# Exploring a nanobody interface with an EthD domain-containing protein

Target, an EthD domain-containing protein from Actinomycetes: MTNAIMVVKTNPVGGREDEFNAWYSGQHVPEILRVPGFVGARRYVALDQPVDDGGDAGFRYVAIYEIEGPVPDALAALGAAGIEPSPAMDERTSVAVYTTFPPKP

Starting nanobody: QVQLVESGGGLVQAGGSLRLSCAASGRTSSIFQMGWFRQAPGKERDIVAAIFISSDGTYYADSVKGRFTISRDNAKNTVYLQMNSLKPEDTAVYYCNAAYGSRGRFFLRSSWGQGTQVTVSS

Predicted starting complex, target first:
Amino acid sequence: MTNAIMVVKTNPVGGREDEFNAWYSGQHVPEILRVPGFVGARRYVALDQPVDDGGDAGFRYVAIYEIEGPVPDALAALGAAGIEPSPAMDERTSVAVYTTFPPKP
Amino acid sequence: QVQLVESGGGLVQAGGSLRLSCAASGRTSSIFQMGWFRQAPGKERDIVAAIFISSDGTYYADSVKGRFTISRDNAKNTVYLQMNSLKPEDTAVYYCNAAYGSRGRFFLRSSWGQGTQVTVSS
């Protein structure tokens, strides 16, 4: 049973969107799903051009990863996995982790 | 990019208490989560407790719930583990861990401390 999600917002480097998407879907998502605790993933793309106001509105792509088991274990394992970004991914990213609502005791 | 220094381990009789400290330095503004893991001889390193920096939300392994408390000092990038009602089964090397962002704002890394021995005698 999924007890948390990791929400990752990203952009491609300008002119490298096809390379970015091929890498993200073909390599990056599978790499993360091999990390203990990460059990599912889905990618989303913005319906409209994001307005970059310095907040979350400036991201074109979202990946949502499902986490089962202790979130701290999953994050520590992710940090140990040595997964590297593609040069086709812009360096500015956003990440947040959410648990079920209401929170479990 | 993030360095961790643990302290506070030692020898204590069953039923006793210890308080572990972990001070983080370096690029601490990108830390997502800090926590404590432990490794007993011949066993894998297991999560004990963790705290999420932005929310102060906490996690505890079932084996320590009600006995251990994780907390932090916001001003000093220091995390504490208060260990009460210690049992011989708690004997292990305790490691501090930080999960933090790298390059940009996200590419998750981990740092580990050197470990501090906790020995609980019966």

Residues are numbered sequentially along each chain, without an antibody numbering scheme. Nothing was measured in a lab: structures and outcomes alike were computed.

The site had two neighboring parts. The target's helical stretch from Pro70 to Ala80 met all three of the nanobody's binding loops (CDRs), along with its framework residues Phe37 and Ile47. Beside it, CDR3 reached target His28, the loop running from Ile83 to Thr93, and a strand surface including Met6 and Val95.

Each trial made replacements in the best nanobody so far, called the reference, and was compared with it.

## Trial 1

Arg105→Gly + Phe106→Lys + Leu108→Asp changed CDR3. Arg105 had grazed target Thr93, Phe106 had rested on target Met6, Val8 and Val95, and Leu108 had met target Leu75 and Leu78.

The variant ranked far worse and was dropped. It could not be placed confidently on the target. Burying charges against hydrophobic surfaces is usually costly, a plausible explanation here, although no replacement was tested alone.

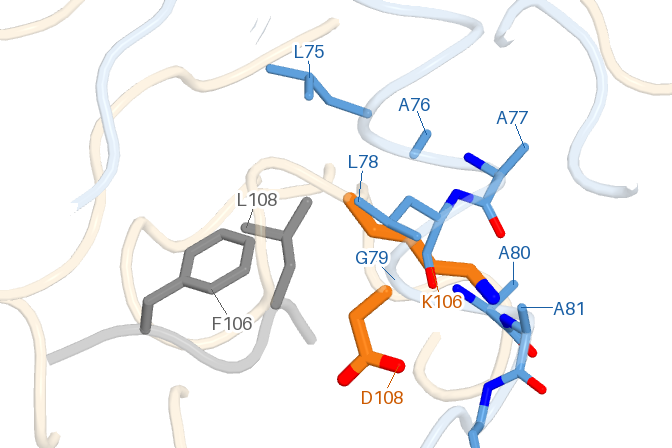
Phe106→Lys + Leu108→Asp are overlaid on the reference pose, with old side chains gray, new ones orange and target Leu75 through Gly82 blue. Each close-up shows one of several predicted models, with close polar atoms joined by dashes; the text goes by what most predictions agree on, which may be fewer bonds.

## Trial 2

Gln33→Tyr + Phe52→Val + Phe106→Leu altered each CDR. In CDR1, Gln33 had touched target Pro72 and Leu75 and hydrogen-bonded to the Pro72 backbone. Phe52 in CDR2 had met target Val71, while Phe106 had covered the strand surface.

Predicted affinity was much lower, so the reference stayed. With no reliable pose, the cause was uncertain. Smaller side chains at 52 and 106 may have left gaps, or tyrosine may have fitted poorly beside the helix.

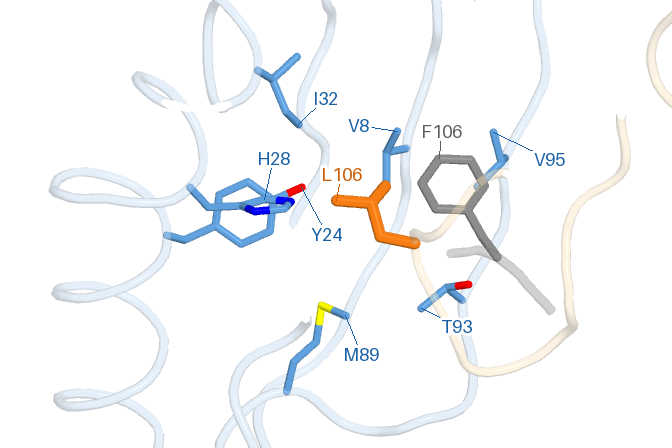
Phe106→Leu is shown with target Val8, His28, Met89 and Val95.

## Trial 3

Asn97→Val + Arg105→Ser + Arg109→His all lay in CDR3. Asn97 and Arg105 had only brushed target Ala76 and Thr93, respectively, but Arg109 had formed a salt bridge with target Glu84.

By the model, this variant was far less likely to bind, and it was discarded without a dependable pose. Histidine is shorter than arginine and mostly neutral, so loss of the salt bridge may have contributed.

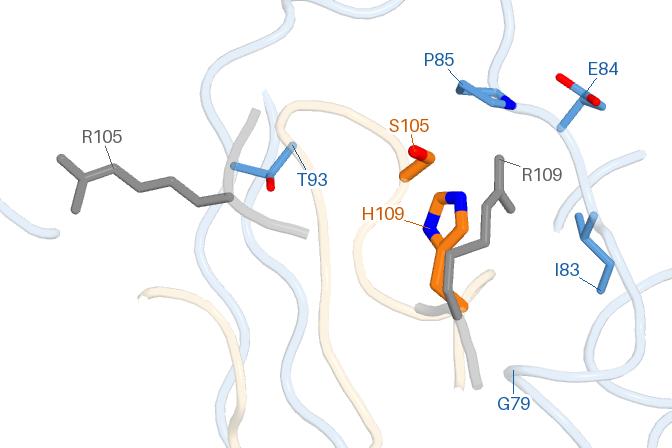
Arg109→His + Arg105→Ser appear with target Ile83, Glu84 and Thr93.

## Trial 4

Tyr59→Met replaced a CDR2 ring that had lain against target Pro70 and Pro72.

The predicted effect was strongly negative, and tyrosine stayed. This replacement alone left the nanobody's placement uncertain. Aromatic faces stack well against proline rings, and a flexible methionine probably could not supply the same flat surface.

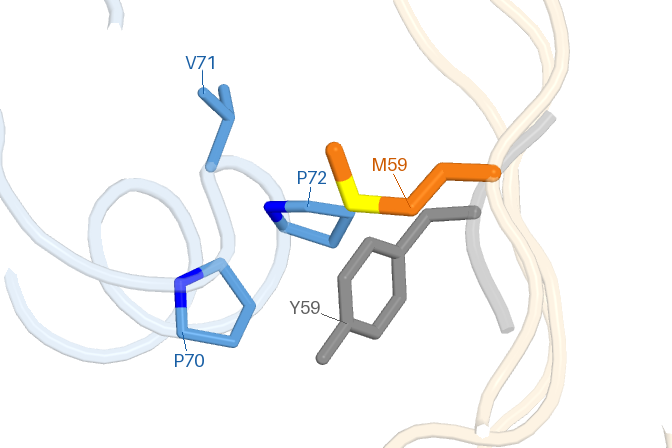
Tyr59→Met is shown beside target Pro70, Val71 and Pro72.

## Trial 5

Asn97→Leu + Gly104→Leu + Leu108→Phe added hydrophobic bulk to CDR3. Asn97 had grazed target Ala76, Gly104 had grazed target Glu91, and Leu108 had leaned on target Leu75 and Leu78.

The design was predicted to bind far worse and was set aside. No trustworthy pose emerged. Crowding at the helix or loss of glycine's flexibility could have been responsible.

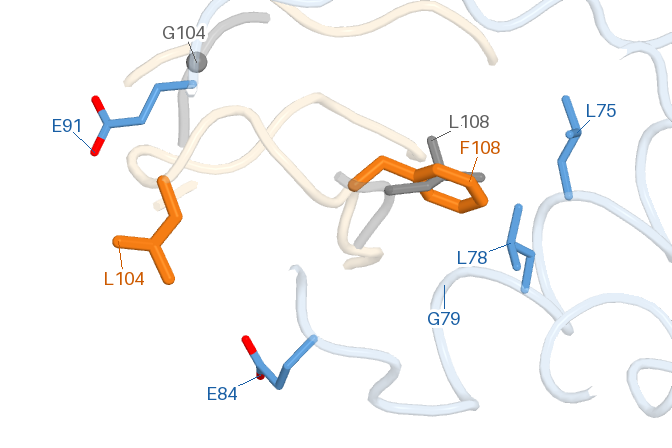
Leu108→Phe + Gly104→Leu are overlaid on the reference pose near target Leu75, Leu78 and Glu91.

## Trial 6

Phe106→Asp + Ser110→Arg introduced charges into CDR3. Phe106 had covered target Met6, Val8 and Val95. Ser110 had sat against target Gly79 and hydrogen-bonded to the backbone of target Ala76.

This pair ranked far worse, leaving the reference unchanged. The complex could not be modelled confidently. Aspartate probably suited the nonpolar strands poorly, and arginine may have been too large so close to the helix.

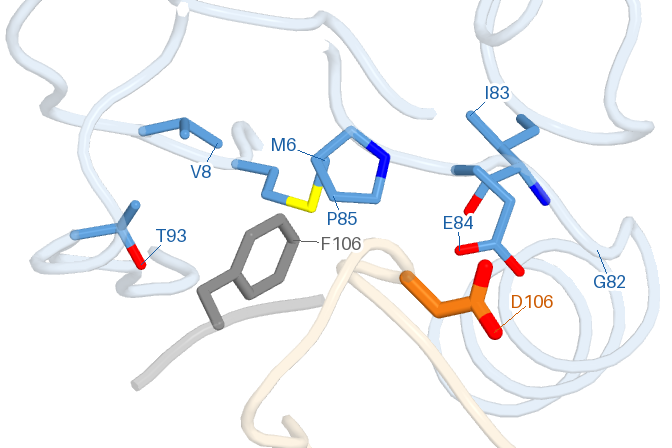
Phe106→Asp is overlaid on the reference pose with target Met6, Val8, Ile83 and Thr93.

## Trial 7

Ala99→Val enlarged a CDR3 residue that had scarcely reached target Leu75.

Predicted affinity was much higher, and the variant became the reference. Val99 pressed against target Leu75 and Ala76, suggesting that its extra methyl groups filled a gap beside the helix. Binder Phe106 also gained contact with target Thr93, and binder Ser110 with target Ala80, while binder Leu108 loosened from target Leu75 and Leu78.

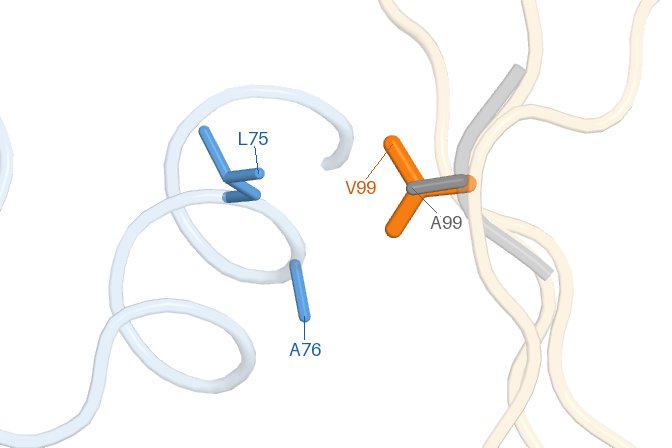
Ala99→Val is shown with target Leu75 and Ala76.

## Trial 8

Gly101→Leu + Phe106→Gly redistributed bulk within CDR3. Gly101 had lacked a consistent target contact, and Phe106 had by now settled against target Thr93.

The variant ranked better, and both replacements were carried forward. Leu101 reached target Val95, and the Gly106 backbone hydrogen-bonded to target Thr93. Binder Arg105 gained contact with target Met89 and a hydrogen bond to the backbone of target Ser86. Glycine may have let the loop resettle while leucine covered the strand, but their contributions were not separated.

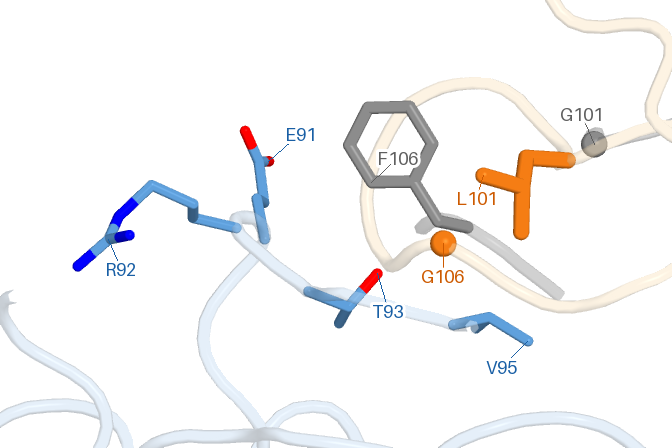
Phe106→Gly + Gly101→Leu appear with target Glu91, Thr93 and Val95.

## Trial 9

Gln33→Tyr + Phe52→Tyr + Arg105→Met spanned the site. Gln33 had engaged target Pro72 and Leu75, and Phe52 target Val71 and Pro72. Arg105 had stretched along the target loop, hydrogen-bonding to the backbones of Ser86, Pro87 and Met89.

The predicted effect was negative, and the reference was retained. Tyr33 hydrogen-bonded to the target backbone at Pro72 and Ala76, but Tyr52 and Met105 made only glancing contacts. Methionine's side chain cannot donate hydrogen bonds, so losses at the loop may have helped outweigh the added bond to the helix.

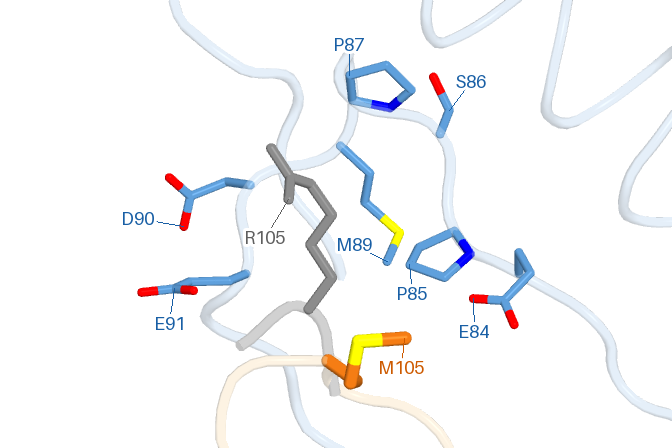
Arg105→Met is shown with target Pro85, Ser86, Pro87 and Met89.

## Trial 10

Gln33→Trp + Gly104→Tyr + Ser110→Asn enlarged three residues. Gln33 had hydrogen-bonded to target Pro72, and Gly104 had brushed target Glu91. Ser110 had nestled against target Gly79 and Ala80, bonding to the backbones of Ala76 and Gly79.

The model made this design far less likely to bind, so it was dropped. Trp33 still touched target Pro72 but lost the hydrogen bond and the Leu75 contact. Tyr104 found no lasting partner, Asn110 lost the bond to target Gly79, and binder Val99 lost contact with target Ala76. The added bulk probably disturbed the fit along the helix.

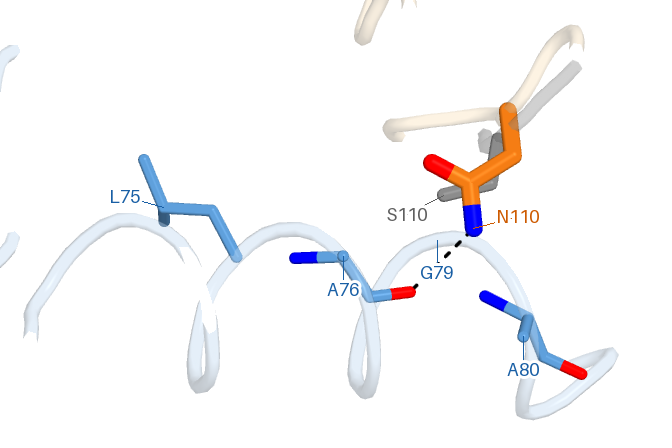
Ser110→Asn appears with target Leu75, Ala76, Gly79 and Ala80.

## Trial 11

Ser110→Gln lengthened the side chain that had hydrogen-bonded to the backbone of target Ala76, beside Gly79 and Ala80.

Predicted affinity was lower, and serine stayed. Gln110 kept its backbone bond to target Gly79 and still touched Gly79 and Ala80, but the Ala76 bond disappeared. Binder Ile47 also lost contact with target Pro72. Serine's short reach apparently placed a donor where glutamine could not.

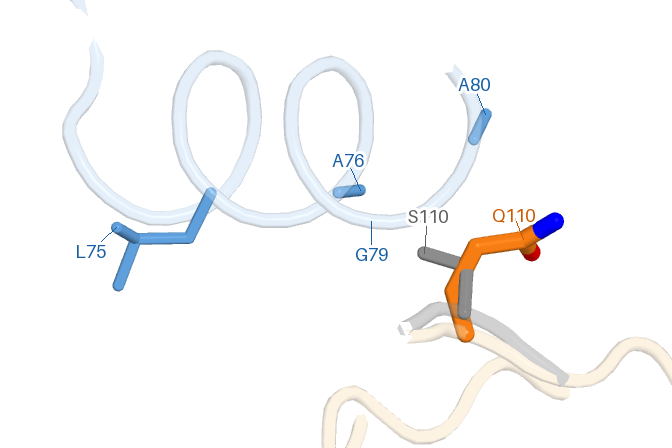
Ser110→Gln is shown with target Ala76, Gly79 and Ala80.

## Trial 12

Gly104→Lys + Phe107→Tyr added polar groups to CDR3. Gly104 had lightly touched target Glu91, and Phe107 had sat among target His28, Ile83 and Pro85.

The variant ranked about the same and was not adopted. Lys104 formed no steady contact, despite the nearby glutamate. Tyr107 hydrogen-bonded to target His28 and traded contact with target Ile83 for Met89, so gains and losses may have balanced.

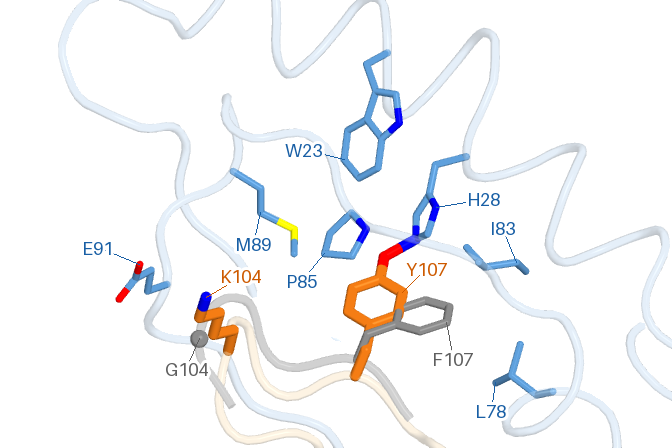
Phe107→Tyr + Gly104→Lys appear with target His28, Ile83, Met89 and Glu91.

## Trial 13

Tyr59→Phe + Arg105→His + Leu108→Met changed CDR2 and CDR3. Tyr59 had rested on target Pro70 and Pro72, and Arg105 had bonded along the target loop. Leu108 had retained only faint contacts, including target Leu75 and Leu78.

This design was predicted to bind better and became the reference. Phe59 kept both proline contacts, suggesting that the hydroxyl was dispensable. His105 lay against target Pro85, Met89 and Glu91, hydrogen-bonding to the Met89 backbone and, through its own backbone, to target Thr93. Met108 fitted against target Leu75 and Leu78, perhaps helped by its flexibility, and binder Phe107 gained target Glu84 and Met89. No single replacement could be credited.

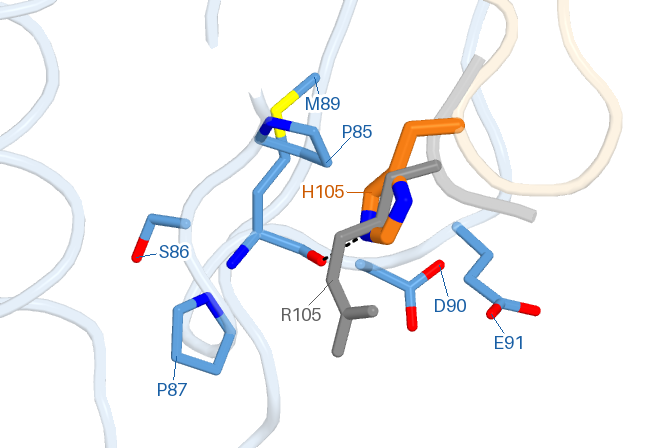
Arg105→His is shown with target Pro85, Met89 and Glu91.

## Trial 14

His105→Tyr + Ser110→Lys replaced two hydrogen-bonding residues. His105 had bonded to target Met89 and Thr93, and Ser110 to target Ala76 and Gly79.

The predicted effect was large and negative, so neither was kept. No convincing pose was found. Lysine may have been too long for serine's place, and tyrosine may not have matched histidine's bonding geometry.

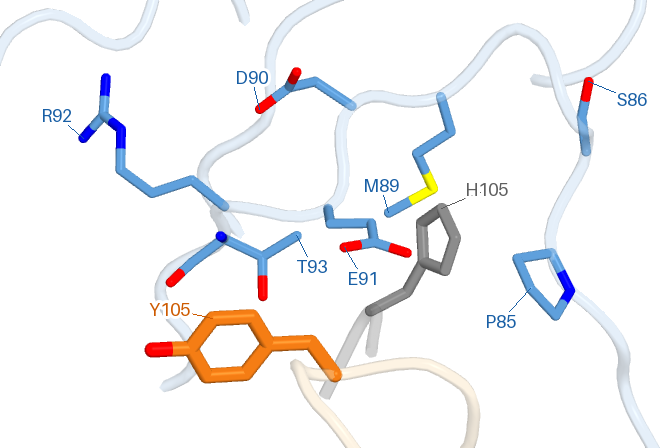
His105→Tyr is overlaid on the reference pose near target Pro85, Met89, Glu91 and Thr93.

## Trial 15

Phe59→Leu + Val99→Pro changed residues facing the helical stretch. Phe59 had covered target Pro70 and Pro72, and Val99 target Leu75 and Ala76.

The variant ranked far worse and was discarded. Leu59 retained only target Pro72, and Pro99 only target Leu75. Binder Gln33 lost its bond to target Pro72 and its contact with Leu75. Removing the aromatic ring probably hurt, as in trial 4, and proline may also have distorted CDR3.

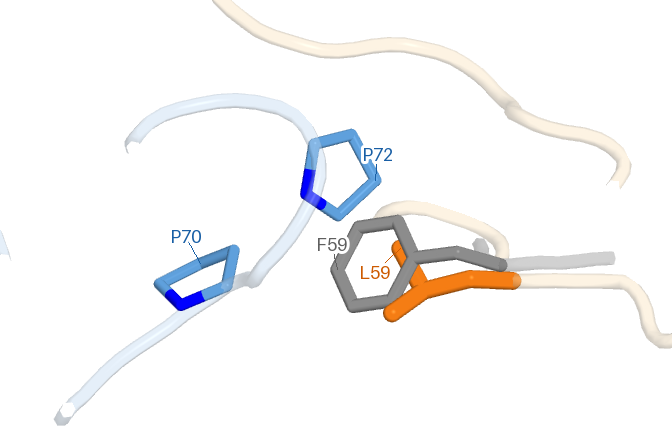
Phe59→Leu appears beside target Pro70 and Pro72.

## Trial 16

Gly104→Gln + Ser110→Arg lengthened two small CDR3 residues. Gly104 had skimmed target Glu91, while Ser110 had bonded to target Ala76 and Gly79.

Predicted affinity was far lower, and the reference stood. The pose was too uncertain for contacts to explain this, though the result agreed with the other enlargements of Ser110.

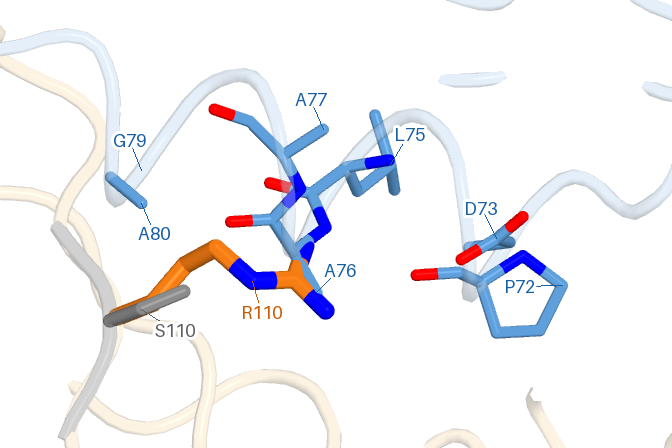
Ser110→Arg is overlaid on the reference pose near target Ala76, Gly79 and Ala80.

## The resulting design

The best design came from trial 13 and ranked far better than the start, with a confidently predicted interface. It carried Tyr59→Phe + Ala99→Val + Gly101→Leu + Arg105→His + Phe106→Gly + Leu108→Met.

Final nanobody: QVQLVESGGGLVQAGGSLRLSCAASGRTSSIFQMGWFRQAPGKERDIVAAIFISSDGTFYADSVKGRFTISRDNAKNTVYLQMNSLKPEDTAVYYCNAVYLSRGHGFMRSSWGQGTQVTVSS

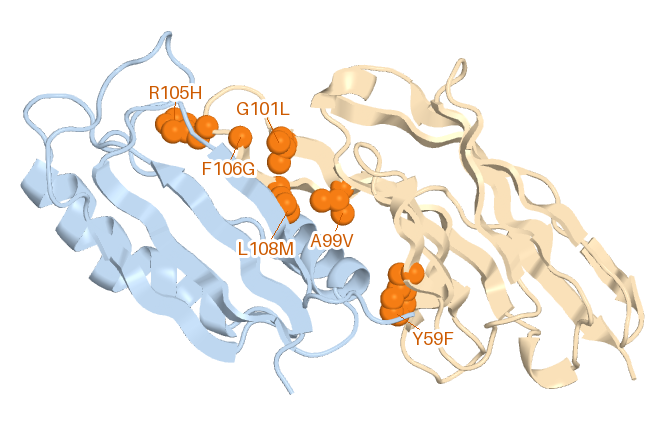
The whole complex shows the target in pale blue and the nanobody in pale orange, with side chains that differ from the start as orange spheres.

## What this target wants from a binder

Along the target's helical stretch, the predictions favored closely fitted nonpolar side chains: an aromatic ring at binder position 59 over target Pro70 and Pro72, valine at 99 against target Leu75 and Ala76, and a flexible methionine at 108 against target Leu75 and Leu78. Only the valine was shown to improve the ranking on its own. Binder Gln33 and the small Ser110 added hydrogen bonds to the helix backbone.

At the target loop, the favored binder had a compact hydrogen-bonding histidine at 105, an aromatic ring at 107 near target His28 and Pro85, and Arg109 paired with target Glu84. Binder Leu101 and Gly106 were favored together, although neither was among the final design's main contacts.

The predictions argued most directly against losing the ring at binder position 59 or enlarging Ser110. With less certainty, because the replacements came in combinations, they also disfavored bulky aromatics at 33, proline at 99, and charges at 106 or 108 facing the target's hydrophobic surfaces.